# Reading a nanobody interface, edit by edit

The target, a plant cysteine proteinase inhibitor: MATLGGATPSSQNSTEIDSLARFAVEEHNKKENALLEFAKVVKAKEQVVAGTMHHLTVEVIDAGAKKLYEAKVWVKPWLNFKELQEFKPAGDSA

The starting binder, a nanobody: QVQLQESGGGLVQAGGSLRLSCAAAGRTSSLRFMGWFRQAPGKEREFVGTMDLRAGATYYADSVKGRFIISRDNAKNTVYLQMNSLKPEDTAVYYCAAHSSTVGNFLEYAYWGQGTQVTVSS

Computed backbone of the complex, before any changes:
Amino acid sequence: MATLGGATPSSQNSTEIDSLARFAVEEHNKKENALLEFAKVVKAKEQVVAGTMHHLTVEVIDAGAKKLYEAKVWVKPWLNFKELQEFKPAGDSA
Amino acid sequence: QVQLQESGGGLVQAGGSLRLSCAAAGRTSSLRFMGWFRQAPGKEREFVGTMDLRAGATYYADSVKGRFIISRDNAKNTVYLQMNSLKPEDTAVYYCAAHSSTVGNFLEYAYWGQGTQVTVSS
Repeated sequence: MATLGGATPSSQNSTEIDSLARFAVEEHNKKENALLEFAKVVKAKEQVVAGTMHHLTVEVIDAGAKKLYEAKVWVKPWLNFKELQEFKPAGDSA
Repeated sequence: QVQLQESGGGLVQAGGSLRLSCAAAGRTSSLRFMGWFRQAPGKEREFVGTMDLRAGATYYADSVKGRFIISRDNAKNTVYLQMNSLKPEDTAVYYCAAHSSTVGNFLEYAYWGQGTQVTVSS
């Protein structure tokens, strides 16, 4: 019980997970001057760190087209803290 | 529904120690965090510390690090706050808080106990 593990399927309800995904899309849009529109969460995992790292697969609308992105959102509920750590196209193979 | 009951508050001299307890009852299996906030007269309620009940990890406010220790007894659904090296500035009503979400803000979504007074005299 005391050890940290890898990412596991999220235990949170869909409303809470949607709120994190919307936050991620909004933060990305601000940072990149982008106009992505949140559509839905496709997959959600969470990982115990100093707080919780949420790993989300998010579907967005980009200029009318559906696209998938991977987002990492770090949350510390006791501090009312959340931060977008990563936002990148899904399947981005470098 | 979760009910929280604090105990262990009281009067103690500066430099002394107290241990607070918070027993959880009801639908406790969904709880993810249990921890402590405190409120001194005329001040906003402030975070003291919390435990991630799944991972066992603990997190503390800077003002109490090294002096306060959170522990638990899983068999009794109880968390403890061991307060050492107490200072007059630690005088406050201490509230137990429990929270089921890794997403939501504690202050908006936590279950709260009734509070227990801790008074530290100089």

The site on the target spans helical E16, I17 and L20, strand residues including E46, V48, T52 and H54, and loops carrying Q12, V49 to G51 and P77 to N80. Nanobody numbering is sequential, not Kabat or IMGT. All structures and binding effects here are computed, not measured. Each variant is built on and compared with the reference, the best design so far.

## 1. S101L

Binder S101, in CDR3, hydrogen-bonds to target Q12 and E16. Leucine here is expected to hurt. No reliable binding pose emerges, probably because a larger, nonpolar side chain cannot replace those bonds.

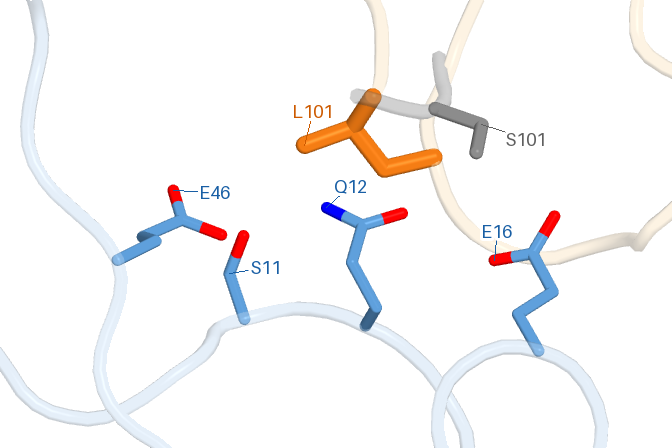
S101L laid onto the earlier pose near target Q12 and E16, with the old side chain gray, the new one orange and target residues blue. Each close-up shows one of several predicted models, with close polar atoms joined by dashes; the text counts only contacts that most of the models share.

## 2. F33N, G56S, F106R

Binder F33 (CDR1) and F106 (CDR3) rest against target W78, and F106 also meets P77. G56 (CDR2) has no lasting contact. The variant is expected to be a far weaker binder, and its placement is uncertain. Stripping aromatic rings from around W78 is a plausible cause, though no edit is isolated.

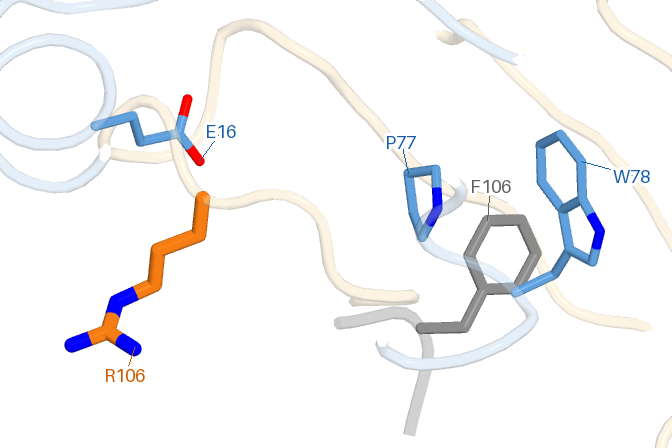
F106R laid onto the earlier pose near target E16, P77 and W78.

## 3. T28V, F33Y, V103I

In CDR1, binder T28 is clear of the target and F33 touches target W78. V103 (CDR3) lies against target Q12, E16 and L20. The combination is predicted to be advantageous and becomes the reference.

Y33 keeps W78, adds P77 and hydrogen-bonds to target T52. I103 extends to target I17 and H54, while V28 makes no contact. The added hydroxyl and fuller packing both look useful, but the credit cannot be divided.

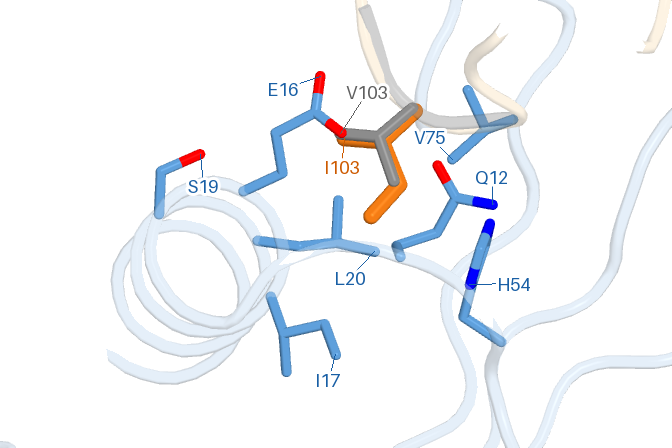
V103I among target Q12, E16, I17, L20 and H54.

## 4. R32Y, T50A, F106Y

Binder R32 (CDR1) forms a salt bridge with target E46. T50 (CDR2) and F106 flank target W78. Together the edits are predicted to be very damaging. The variant finds no dependable pose, perhaps because it gives up both a charge pair and some packing.

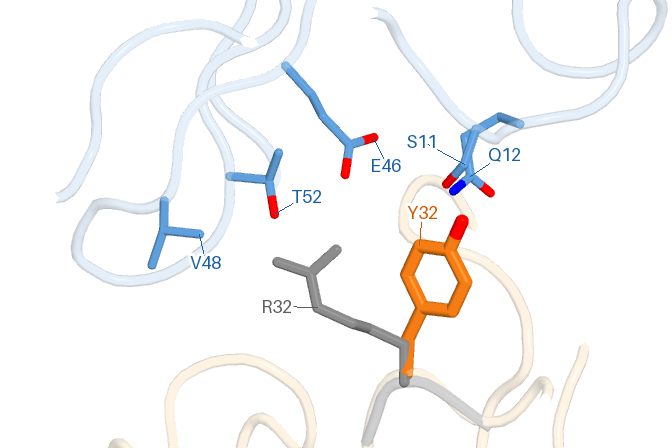
R32Y laid onto the earlier pose near target E46, V48 and T52.

## 5. R32G

This edit removes the binder side chain that pairs with target E46. It is expected to hurt badly. The binding mode becomes uncertain, which suggests that the salt bridge anchors CDR1, although glycine may also loosen the loop.

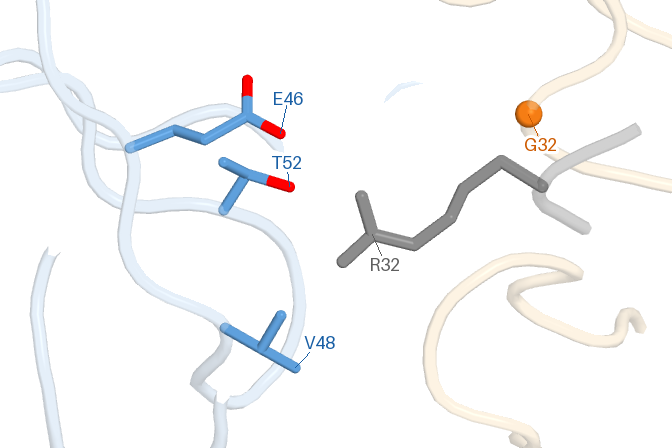
R32G beside target E46, V48 and T52.

## 6. Y109N

Binder Y109, in CDR3, has no consistent contact with the target. Asparagine is predicted to be tolerated, and the reference stays. N109 makes no contact either, which likely explains the indifference.

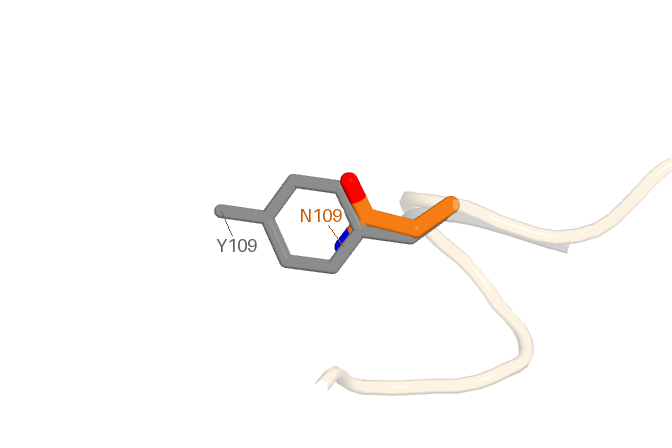
Y109N, with no target residue close enough to be drawn.

## 7. S101R

Arginine replaces the binder serine that bonds to target Q12 and E16. The result is expected to be a much weaker binder, with no settled pose. A positive charge might seem to suit E16, but arginine and leucine both fare poorly, suggesting room for only a small residue.

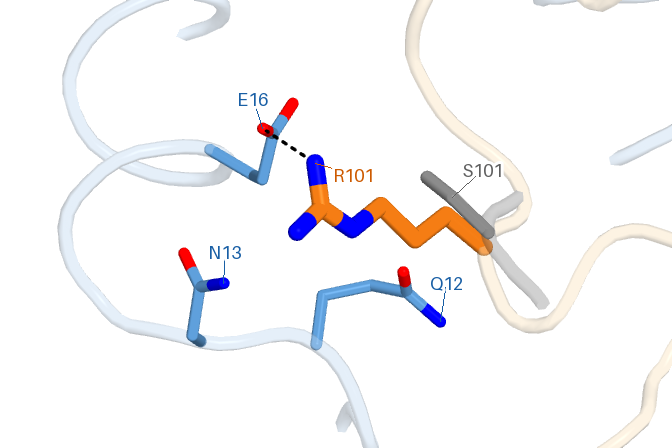
S101R near target Q12, N13 and E16.

## 8. H99L, S100T

In CDR3, binder H99 grazes target P77 and S100 grazes target Q12. The pair is predicted to be neutral and is not kept. L99 sits more firmly against P77 and T100 remains marginal, while binder F37 loses contact with target W78. The gain and loss may cancel.

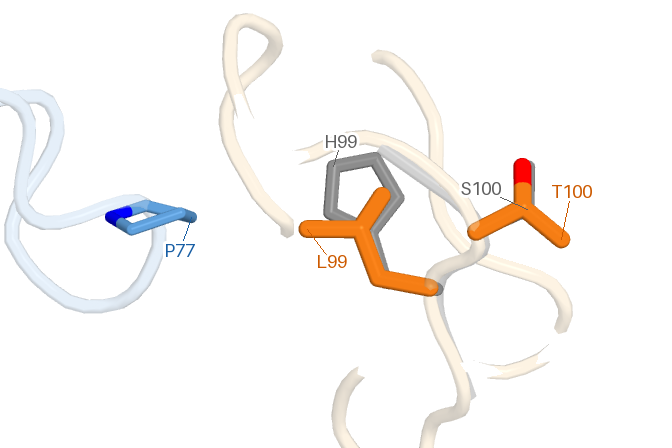
H99L and S100T, shown with target P77.

## 9. H99Q

Binder H99, with its faint contact to target P77, now changes alone. Glutamine is expected to help, and this variant becomes the reference. Q99 only brushes P77 too, so the contacts do not explain the gain.

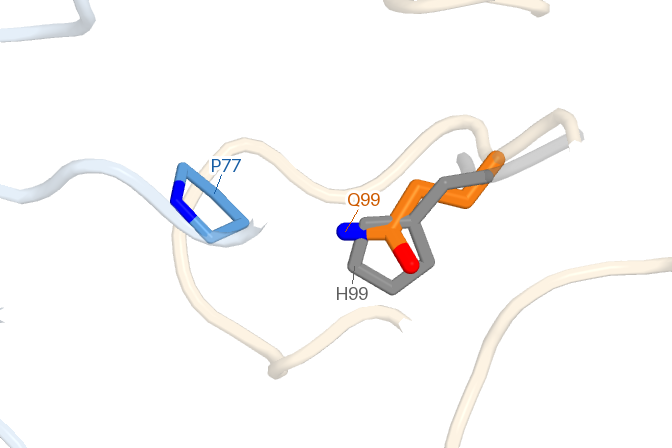
H99Q beside target P77.

## 10. Y59F

Binder Y59 (CDR2) hydrogen-bonds to the backbone of target V49 and lies against A50 and W78. Removing its hydroxyl is predicted to be tolerated, leaving the reference unchanged.

F59 touches all of those residues without the bond. Elsewhere, binder D52 meets target V48, and binder N105 loses its hydrogen bond to target N80. The ring seems to matter more than the hydroxyl.

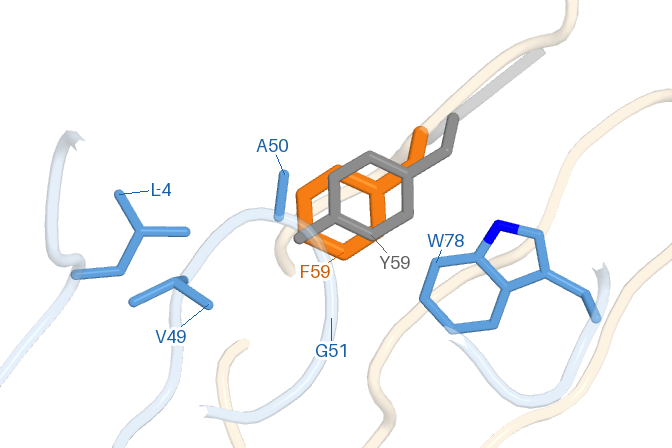
Y59F near target V49, A50 and W78.

## 11. Y59L, G104K

Binder Y59 contacts target V49, A50 and W78, while G104 (CDR3) only skims target E16 and P77. These edits are expected to hurt.

K104 gains a salt bridge with E16, but L59 keeps only A50 and W78, and the bond from binder N105 to target N80 disappears. Losing the ring or the glycine's flexibility could outweigh the new charge pair.

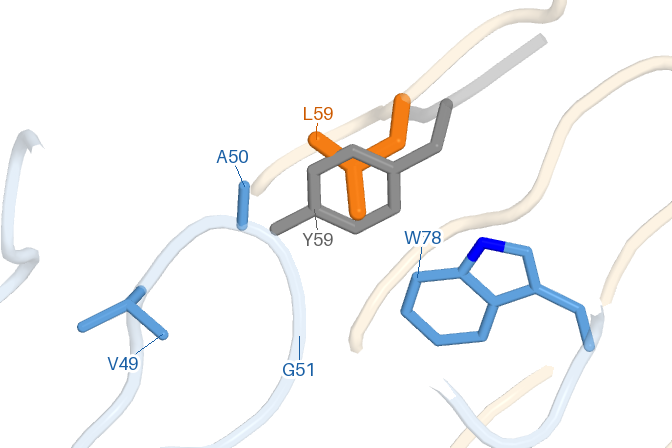
Y59L near target V49, A50 and W78.

## 12. Y33Q, S101R

Binder Y33 engages target T52, P77 and W78, and S101 bonds to target Q12 and E16. Changing both is predicted to be severely damaging, and no trustworthy pose results. S101R behaved this way alone, so the variant says little about Y33Q.

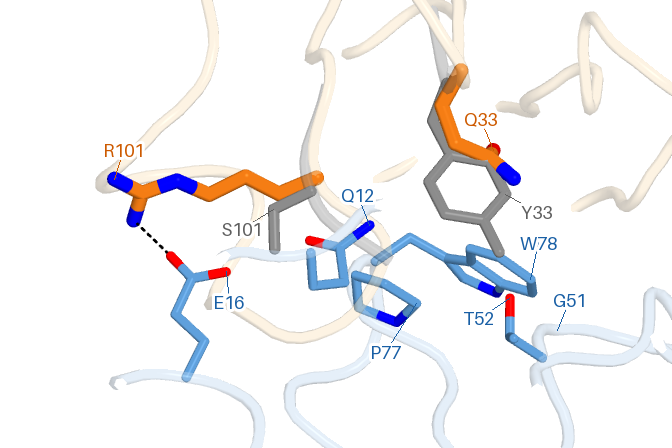
Y33Q and S101R with target Q12, E16, T52, P77 and W78.

## 13. I103M

Binder I103 nestles among target Q12, E16, I17, L20 and H54. With methionine, the design is expected to be a weaker binder. M103 reaches the same residues, so the contacts give no explanation. A branched, less flexible side chain may simply fit better.

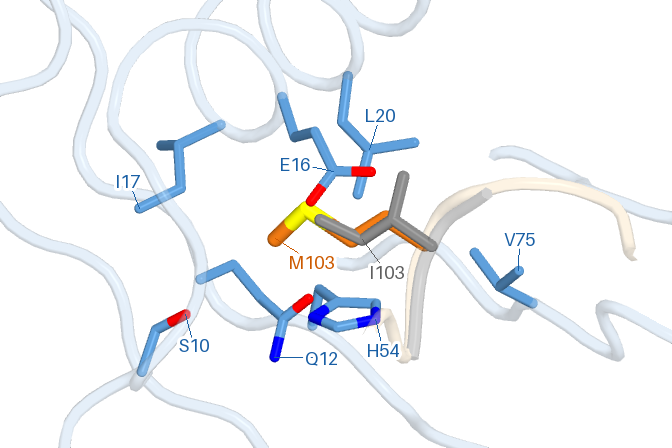
I103M among target Q12, E16, I17, L20 and H54.

## 14. G56S, L107E

Neither binder G56 (CDR2) nor L107 (CDR3) holds a contact with the target. The pair is predicted to be advantageous and is carried forward.

The new side chains also stay clear, but the backbones of binder S100 and G104 gain hydrogen bonds to target Q12 and E16, respectively. One or both edits may act indirectly by settling CDR3.

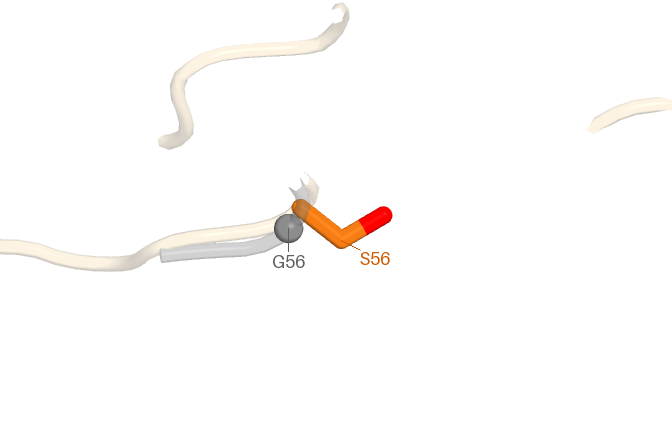
G56S, with no target residue close enough to be drawn.

## 15. T50A

Binder T50 leans against target W78. Shortening it is expected to hurt greatly.

A50 of the binder no longer reaches W78, and the new backbone bonds from S100 and G104 vanish. Binder Y59 and S101 gain bonds to target G51 and Q12, respectively, evidently too little to compensate. A gap beside the tryptophan may shift the whole interface.

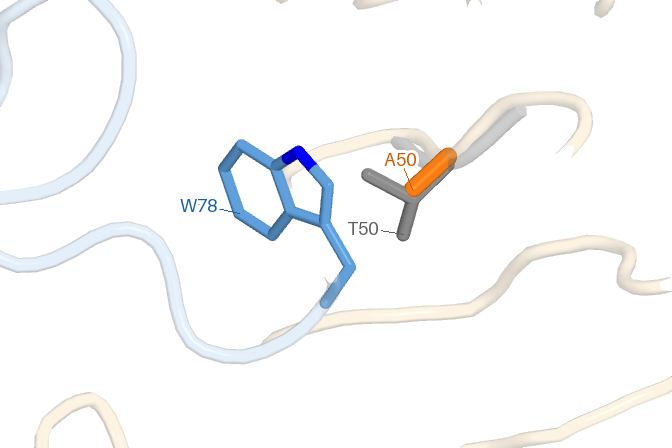
T50A beside target W78.

## 16. T102S

Binder T102 (CDR3) hydrogen-bonds to target Q12 and H54 through its backbone and to Q12 and E46 through its hydroxyl. It also touches target T52. Serine is predicted to be damaging.

S102 keeps these contacts and binder R32 gains a bond to T52, but binder S100 loses its bond to Q12. Threonine's methyl group may help hold the loop in shape.

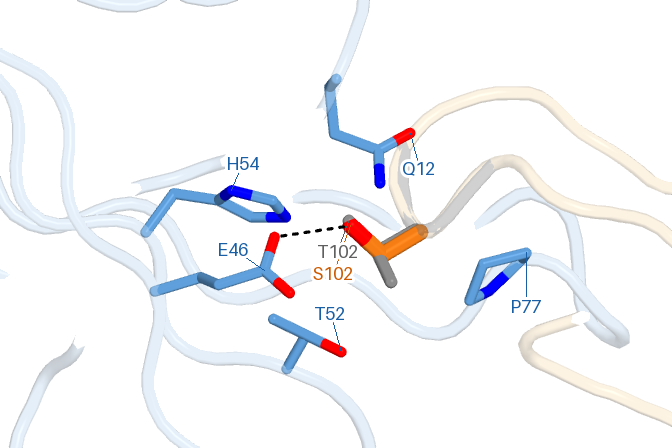
T102S among target Q12, E46, T52 and H54.

## 17. Y59F, T102V

Both edits remove a binder hydroxyl: that of Y59 bonds to target V49, and that of T102 to target Q12 and E46. The variant is expected to be a weaker binder.

F59 adds contact with target L4. V102 still touches Q12 and T52 but retains only the backbone bond to Q12, and binder Y33, S100 and G104 lose their hydrogen bonds too. Since Y59F was tolerated on an earlier reference, T102V is the likelier cause.

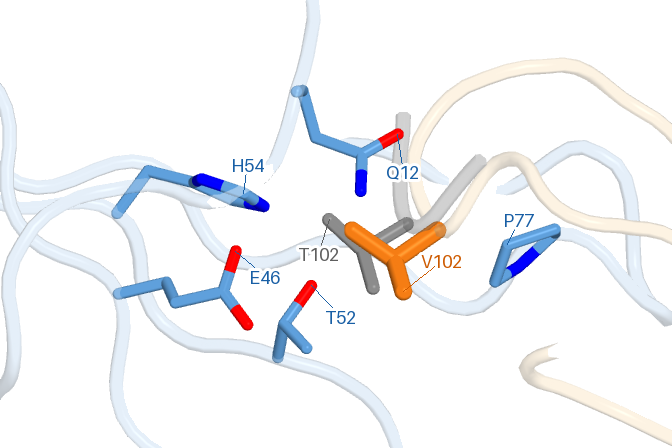
T102V among target Q12, E46, T52 and H54.

## 18. Y33T

Binder Y33 bonds to target T52 and covers P77 and W78. Threonine is predicted to be highly damaging, leaving the pose unresolved. It offers a hydroxyl but probably lacks the reach and broad surface of the ring.

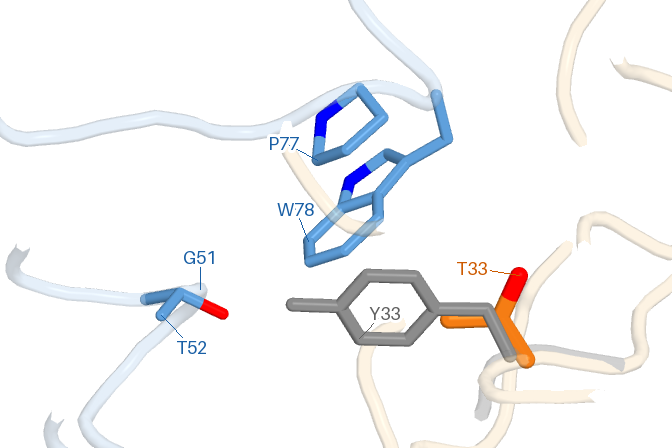
Y33T near target T52, P77 and W78.

## What this target wants

The best design is variant 14: QVQLQESGGGLVQAGGSLRLSCAAAGRVSSLRYMGWFRQAPGKEREFVGTMDLRASATYYADSVKGRFIISRDNAKNTVYLQMNSLKPEDTAVYYCAAQSSTIGNFEEYAYWGQGTQVTVSS

It carries T28V, F33Y, G56S, H99Q, V103I and L107E. It is expected to be a far stronger binder than the start, and its interface is modelled with confidence.

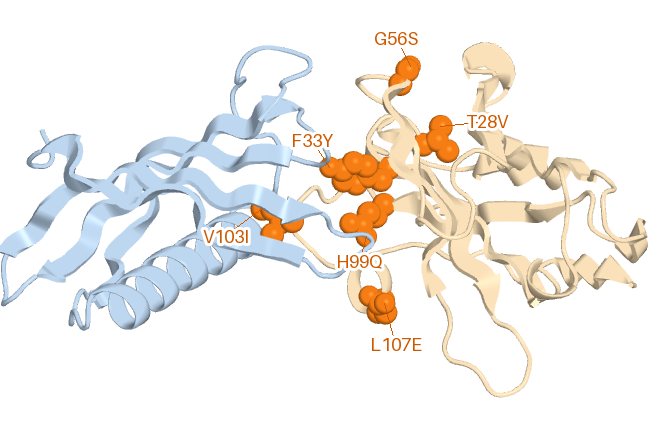
The final complex, with the target pale blue, the binder pale orange and side chains that differ from the start as orange spheres.

The predictions favor a snug enclosure around target W78, built from binder Y33, F37, F47, T50, Y59 and F106. They favor tyrosine at 33, threonine over alanine at 50, and either tyrosine or phenylalanine at 59. Target E46 is best met by binder R32, with R54 also forming a salt bridge.

In CDR3, the preferred pattern is a small serine at 101 beside target E16, a threonine at 102 supplying both hydroxyl and methyl, and an isoleucine at 103 against the target helix. Q99 and the S56/E107 pair are also favored, apparently for indirect reasons.

The predictions argue against bulk at 101, methionine at 103, losing the arginine at 32 and shrinking the side chains around W78.